The target is ribosome-recycling factor.

Target sequence: MIADVKKSAEQKMQKSLDALKVDFSKVRSGRPHTGLLDHIMVDYYGTPTPIKQLANVTLADARTIGIIPWDKKIFSAIEKAIRDSDLGLNPMTVSDMVRVPMPPLTEERRKDLTKIVKTEAEAARVAMRNIRRDANAHLKELLKDKLIAEDEDRRAQDEIQKLTDRYIAEVDKLLQTKEAELMAV

Starting binder sequence: ESEEVKEIKKELKELILEPRPENPQAFIKALSKLKEVTGDEEEEEKLAKKIHKKFVKAYNKFEKAVQ

Structure prediction before any mutation:
Amino acid sequence: MIADVKKSAEQKMQKSLDALKVDFSKVRSGRPHTGLLDHIMVDYYGTPTPIKQLANVTLADARTIGIIPWDKKIFSAIEKAIRDSDLGLNPMTVSDMVRVPMPPLTEERRKDLTKIVKTEAEAARVAMRNIRRDANAHLKELLKDKLIAEDEDRRAQDEIQKLTDRYIAEVDKLLQTKEAELMAV
Amino acid sequence: ESEEVKEIKKELKELILEPRPENPQAFIKALSKLKEVTGDEEEEEKLAKKIHKKFVKAYNKFEKAVQ
């Protein structure tokens, strides 16, 4: 009963934290990496297909991702998929490679991305507090139904608060790390 | 149907049935070769589409299983 309420709250908070980590991985850092393109789908024979299932994806140099398709007829399809993504990238095909230059982040873009990650972190904190509110409401129903004692309810609410504080601290740590990545040149 | 086409189709079937991390490269190369040999015939294009869809489905299932 109480243990199930706490376990459910922790599982929901962990899922929210994991979702935030995924959202942050989609926000471009100041340094290029091949994983940046993982979410891009190319229409190959009518089926959306990840670039990594169609091509070798490597770092061609410190600021350029190189894509070498295994089917030489899809250079334009890969270019279109990358160009149509919301990453602001301008691919070009040179010598049987799609080159994706990754210019350094401008100060304006860094400010925009920082605002986005701050907003995402705040939404995660709100989710943590909503999970706490729901857990405390569940405990109140157990108390009302006389399935737990008043002192048990109070102790369980304190434990839920501590759990919530721990997960909010994890959100704050993730945000601090991501902000540092965005400020790196 | 030439012996070359038969061998390519056999390879494609094997890549779908026995998924491995390196299979996407081998699959795309074989499928591209099949289309090059058979041309742009509507019947062969439909077959290539079906084969590729099966591969994507099988490979995605394989990737989920090994995560």
């Amino acid at each position: 009963m109480i243990a199930d309420v706490k376990k459910s709250a922790e599982q929901k908070m962990q899922k929210s934290l994991d979702a935030l980590k995924v959202d942050f991985s989609k926000v471009r850092s100041g340094r290029p990496h091949t994983g940046l393109l993982d979410h891009i789908m190319v229409d190959y024979y009518g089926t959306p297909t990840p670039i990594k299932q169609l091509a070798n994806v490597t770092l061609a140099d410190a600021r350029t991702i190189g894509i070498i398709p295994w089917d030489k007829k899809i250079f334009s399809a890969i270019e279109k998929a990358i160009r149509d993504s919301d990453l602001g990238l301008n691919p070009m095909t040179v010598s049987d490679m799609v080159r994706v230059p990754m210019p350094p982040l401008t100060e304006e873009r860094r400010k925009d991305l920082t605002k986005i990650v701050k907003t995402e972190a705040e939404a995660a904190r709100v989710a943590m507090r909503n999970i706490r509110r729901d857990a405390n409401a569940h405990l109140k129903e157990l108390l009302k139904d006389k399935l737990i004692a008043e002192d048990e309810d109070r102790r369980a609410q304190d434990e839920i608060q501590k759990l919530t504080d721990r997960y909010i601290a994890e959100v704050d740590k993730l945000l601090q790390t991501k902000e540092a990545e965005l400020m790196a040149v | 149907e030439s012996e070359e086409v038969k061998e390519i189709k056999k390879e494609l079937k094997e890549l779908i049935l026995e998924p491995r991390p390196e299979n996407p490269q081998a699959f795309i190369k074989a499928l591209s070769k099949l289309k090059e040999v058979t041309g742009d015939e509507e019947e062969e294009e439909k077959l290539a589409k079906k084969i590729h869809k099966k591969f994507v489905k099988a490979y995605n299932k394989f990737e989920k299983a090994v995560q």

All structures and binding effects here come from computer modelling, and none has been measured.

## Mutant 1: I28K, A48D, E63D

Were the binder to take on I28K, A48D and E63D, the predicted result would be a large loss of binding. We keep the starting design as our template, the best design so far. In it, I28 on helix 2 nestles against target Y44, L54, W70 and D71, while on helix 3, A48 meets target Y45 and E63 forms a salt bridge with target K52. The mutant cannot be placed reliably. Adding charges to nonpolar contacts may hurt, as may shortening the acid.

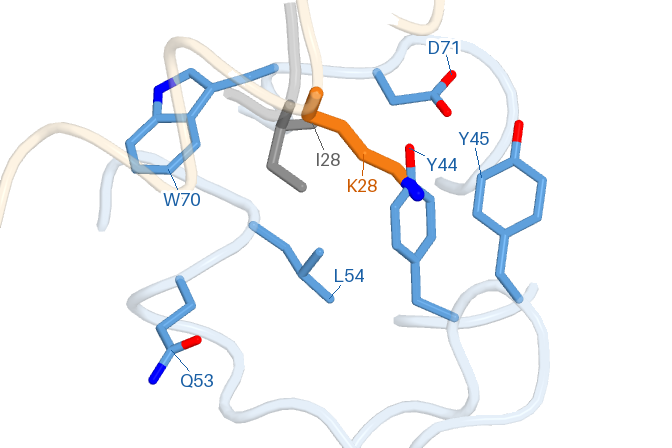
I28K overlaid on the template's pose near target Y44, L54, W70 and D71, with the old side chain gray, the new one orange and target residues blue. Each close-up shows one of several predicted models, with close polar atoms joined by dashes; a bond that most other predictions lack is treated as absent in the text.

## Mutant 2: Q25K

Once Q25K is in the sequence, predicted affinity is higher, and this becomes the template. Both side chains lie against target W70, and lysine's long chain and positive charge may suit that aromatic ring. Elsewhere, binder L31 trades target Y45 for Y44, I28 leaves target D71, and H52 loses a hydrogen bond to the backbone of target Y44. The contacts alone don't explain the gain.

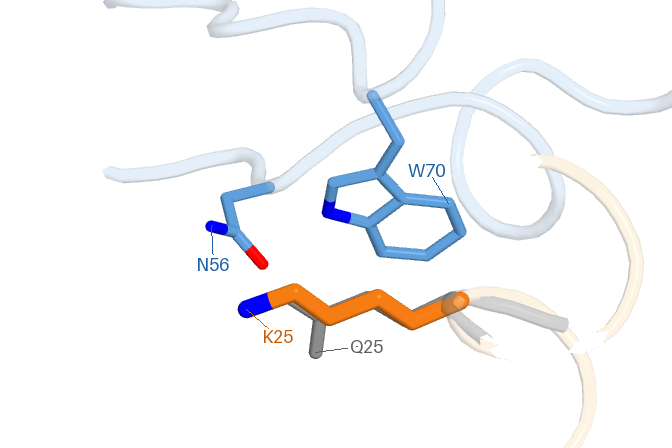
Q25K beside target W70 and N56.

## Mutant 3: E36Q

E36Q likely leaves complex formation about the same, so we keep the template. The helix 2 glutamate only grazes target K73, and glutamine finds no lasting partner. This charge seems to contribute little.

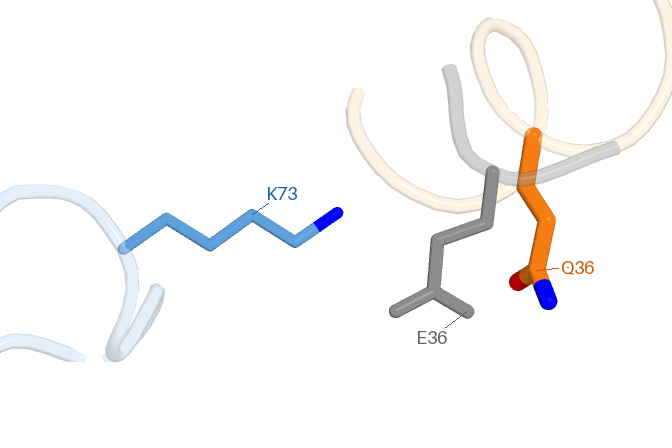
E36Q near target K73.

## Mutant 4: K25R

In terms of predicted binding, K25R is neither a gain nor a loss, and lysine stays. Arginine also rests on target W70, while other binder contacts shift around target Y44, Y45 and D71. Either long, positive side chain appears to serve.

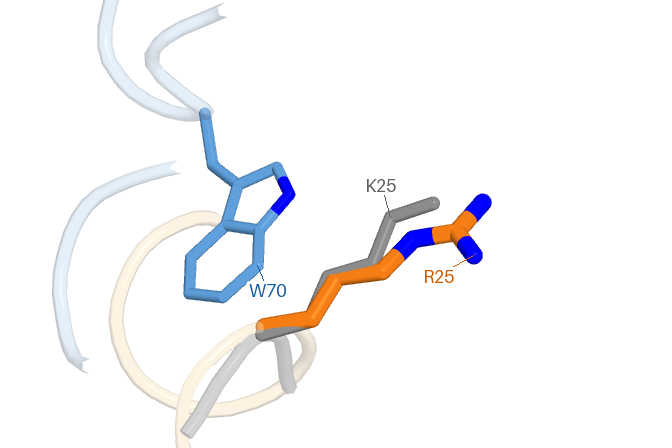
K25R beside target W70.

## Mutant 5: K25F

With K25F, the expected result is a large loss of binding. Lysine's contact with target W70 gives way to an uncertain binding position. We might imagine two rings stacking, but this spot seems to prefer the flexible, polar-tipped chains of glutamine, lysine and arginine.

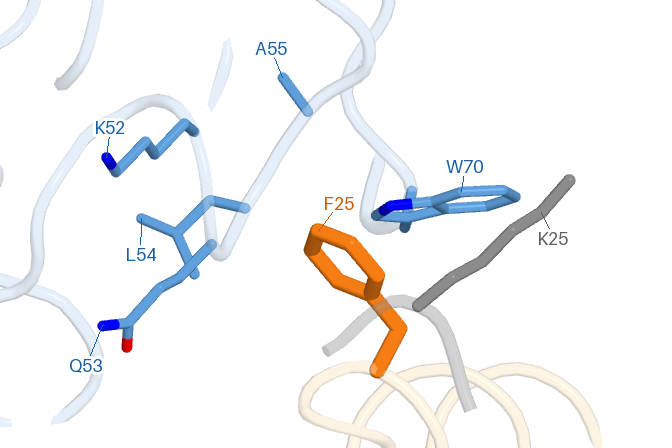
K25F with target W70 and residues K52 to A55.

## Mutant 6: P24W

Once P24W is in place, computed affinity is far lower. The helix 2 proline fits against target Q53 and W70, whereas the tryptophan mutant has no dependable pose. Extra bulk, the loss of proline's backbone constraint, or both could be responsible.

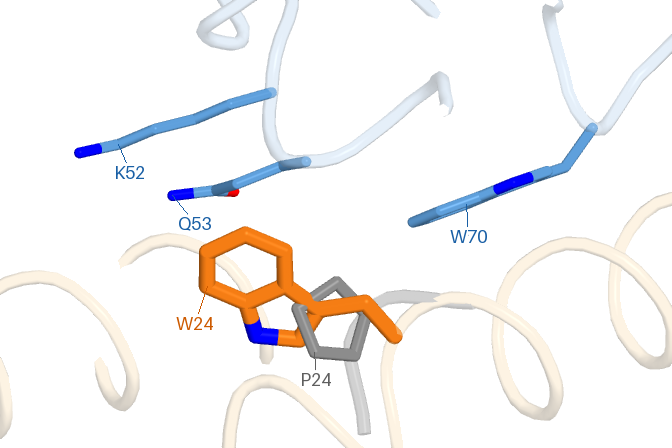
P24W near target K52, Q53 and W70.

## Mutant 7: I16F, K35F, H52F

Together, I16F, K35F and H52F likely disfavor complex formation strongly, and the model finds no convincing arrangement. In the template, I16 on helix 1 has no regular target contact, K35 leans on target Y45, and H52 on helix 3 meets target Y44, T47 and T49. Phenylalanine cannot reproduce histidine's hydrogen bond to T49, though the other two rings may also interfere.

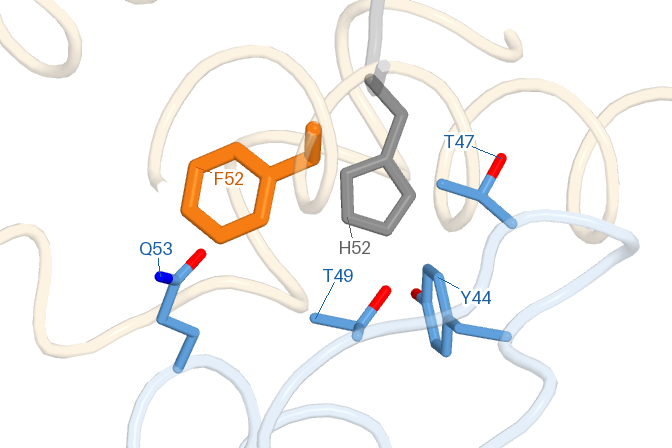
H52F overlaid on the template's pose near target Y44, T47 and T49.

## Mutant 8: K25M, L31A, F55M

For predicted binding, K25M with L31A and F55M is a big step backward, leaving the pose unresolved. Methionine removes the charge beside target W70, and alanine cuts back the leucine that meets target Y44. Binder F55 only brushes target Q53, but might support the fold. We cannot separate these effects.

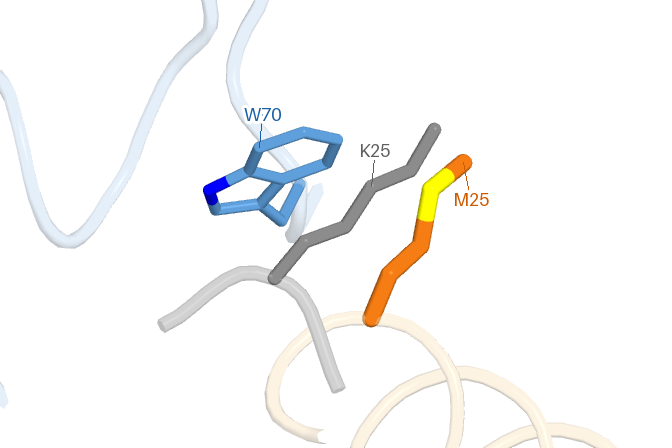
K25M beside target W70.

## Mutant 9: P24L, K29F, V56N

Were we to introduce P24L, K29F and V56N, modelled binding would fall sharply, with no trustworthy pose. We give up the proline against target Q53 and W70, put a ring where lysine skims W70, and make a polar residue of the valine lightly touching target T47 to P50 and Q53. Any of these could disturb the fit.

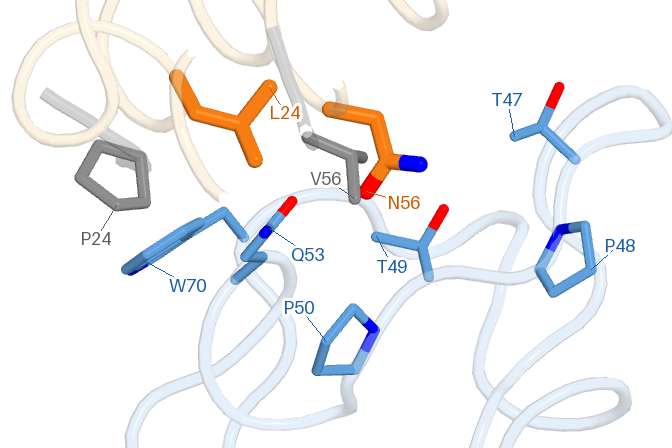
V56N and P24L with target T47 to P50, Q53 and W70.

## Mutant 10: I28K, K29H, E36S

Once I28K, K29H and E36S are in the sequence, expected affinity is much lower and the placement is uncertain. Binder K29 and E36 make only marginal contacts, with target W70 and K73 respectively. That makes lysine among target Y44, L54 and W70 our main suspect, although I28K is never tested alone.

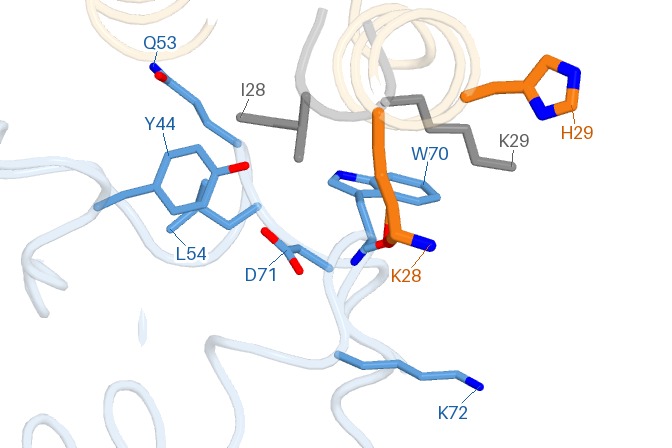
I28K and K29H near target Y44, L54, W70 and D71.

## Mutant 11: E36K, K49E, F55Y

The combination of E36K, K49E and F55Y likely works strongly against complex formation. Binder position 36 loses its faint contact with target K73, position 49 settles more firmly on target Y45, and position 55 still just brushes target Q53. Binder I28, L31 and A48 even gain contacts, though L31 leaves target Y44. The two charge reversals may matter, but the contacts offer no clear explanation.

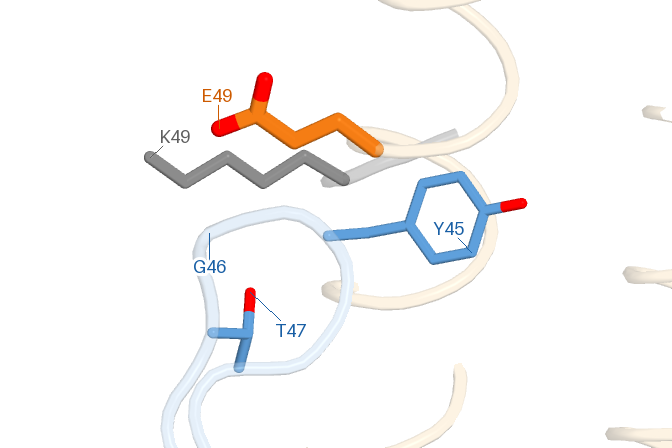
K49E near target Y45, G46 and T47.

## Mutant 12: P24S

In predicted binding, P24S falls far behind the template. Yet serine touches the same target residues, Q53 and W70, with only modest rearrangement nearby. Since a small replacement fares badly as well as a large one, proline's rigidity or its compact nonpolar ring is probably what counts.

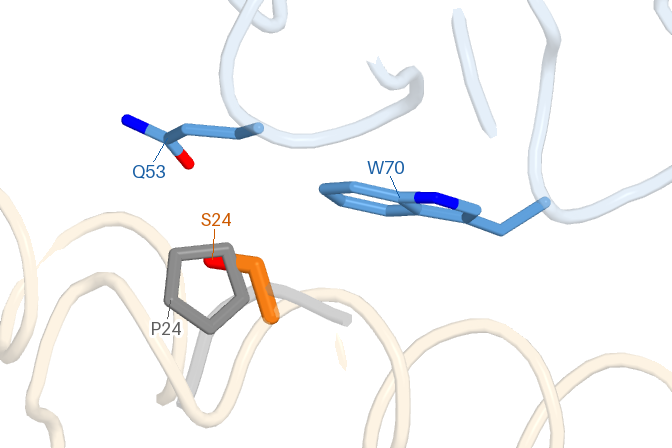
P24S against target Q53 and W70.

## Mutant 13: I28L, H52Y, N60W

If the binder takes on I28L, H52Y and N60W, the predicted result is a severe loss of binding, with no settled pose. Leucine reshapes the contact with target Y44, L54 and W70. Larger rings replace the binder's H52 and N60, which hydrogen-bond to target T49 and Q53 respectively. Crowding and lost hydrogen bonds are both plausible causes.

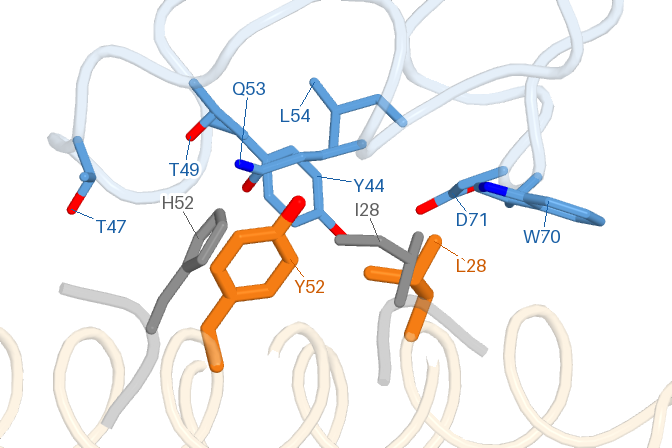
I28L and H52Y near target Y44, T49, L54 and W70.

## Mutant 14: F55M, V56I, Y59F

With F55M, V56I and Y59F in the sequence, computed affinity drops steeply and the docking is unreliable. These look like mild mutations on helix 3. However, all three original residues border target Q53, Y59 most firmly, so losing a ring, adding a carbon and removing a hydroxyl may together spoil a close fit.

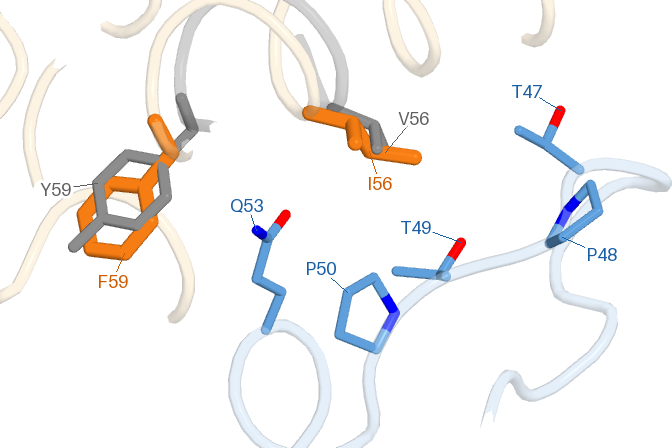
V56I and Y59F with target T47 to P50 and Q53.

## Mutant 15: E63Y

E63Y likely disfavors complex formation by a wide margin. Glutamate's salt bridge with target K52 disappears, and tyrosine merely grazes target Q53. New contacts with target Y45 and D71 elsewhere apparently don't compensate, suggesting that this charge pair matters.

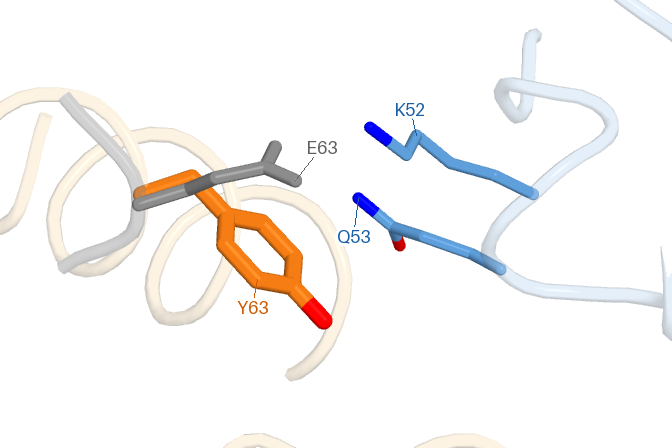
E63Y near target K52 and Q53.

## Mutant 16: I28V, K46R, I51L

In terms of predicted binding, I28V with K46R and I51L improves on the template, and we carry all three forward. Valine keeps isoleucine's contacts with target Y44, L54 and W70 and adds D71. Binder L31, A48 and K49 now engage target Y45, while K35 slips from it and H52 leaves target T47. The smaller valine may let the helices seat better. Positions 46 and 51 have no steady target contact, but could help through the fold, so the credit remains shared.

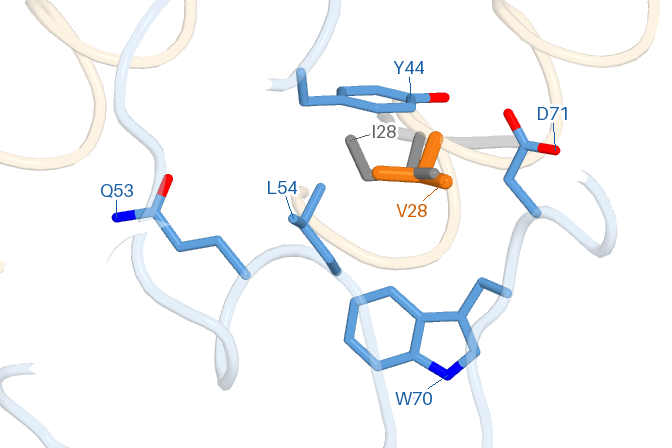
I28V among target Y44, L54, W70 and D71.

## Mutant 17: P24A, L31R, S32Y

Were the new template to acquire P24A, L31R and S32Y, we would expect a major loss of binding. No credible pose emerges. Besides removing the proline by target Q53 and W70, we put a charge where leucine meets target Y44 and Y45, and a bulky ring where serine meets target D71. Each could contribute.

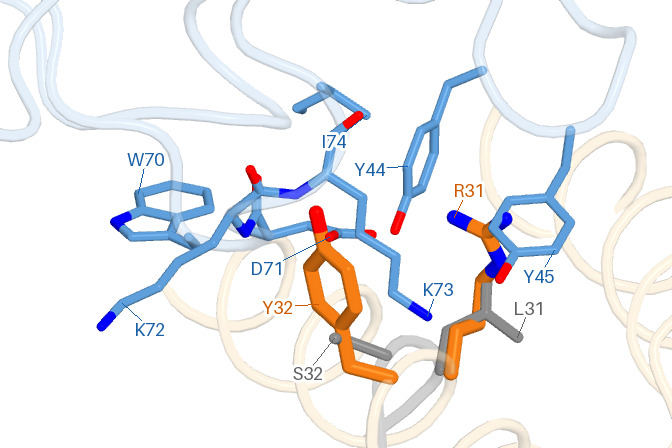
S32Y and L31R overlaid on the template's pose near target Y44, Y45 and D71.

## Mutant 18: K25R, K35N, K53A

Once K25R, K35N and K53A are in the sequence, predicted affinity is essentially unchanged, so the template stands. Arginine keeps the contact with target W70, which binder K29 now joins, and position 53 still hardly reaches target T47. Asparagine turns a glancing contact with target K73 into a hydrogen bond, but an extra bond need not bring a net gain.

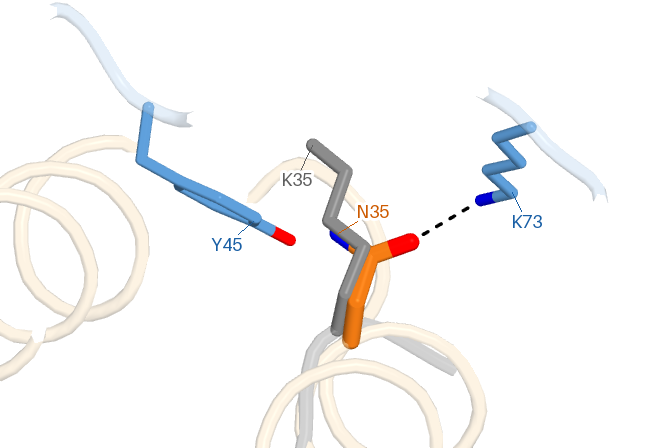
K35N near target Y45 and K73.

## The final design

Our best design is mutant 16, carrying Q25K, I28V, K46R and I51L, and it is predicted to bind far better than the start, in a confidently modelled pose.

Final binder sequence: ESEEVKEIKKELKELILEPRPENPKAFVKALSKLKEVTGDEEEEERLAKKLHKKFVKAYNKFEKAVQ

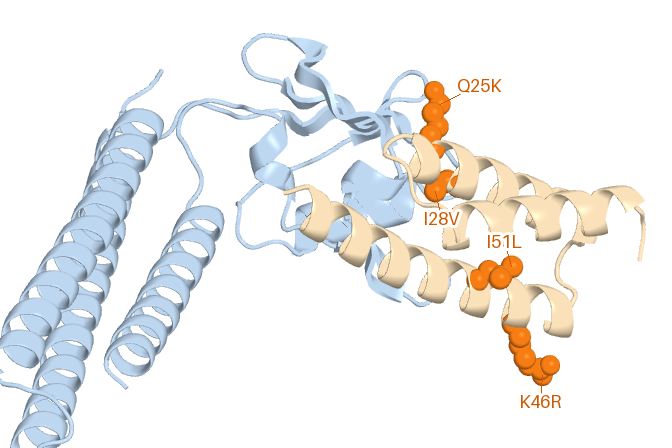
The final complex, with the target pale blue, the binder pale orange and side chains that differ from the start as orange spheres.

So what does this target want? On the binder's helix 2, the predictions favor proline at 24, against target Q53 and W70, and lysine or arginine at 25, along W70. Less directly, they support a compact, branched nonpolar residue at 28, leucine at 31 against target Y44 and Y45, and a small serine at 32 beside target D71.

On helix 3, the clearest preference is for glutamate at 63, paired with target K52. The favored design also keeps H52 hydrogen-bonded to target T49 and the Y44 backbone, and N60 to target Q53. Binder A48 and K49 meet target Y45, V56 meets target T47, and Y59 meets target Q53, although these are tested only in combinations.

The predictions argue against replacing the proline, putting aromatic rings at 25 or 63 and, more tentatively, placing charges at 28 or 31 or enlarging the hydrogen-bonding residues. They favor preserving this close fit over simply adding contacts.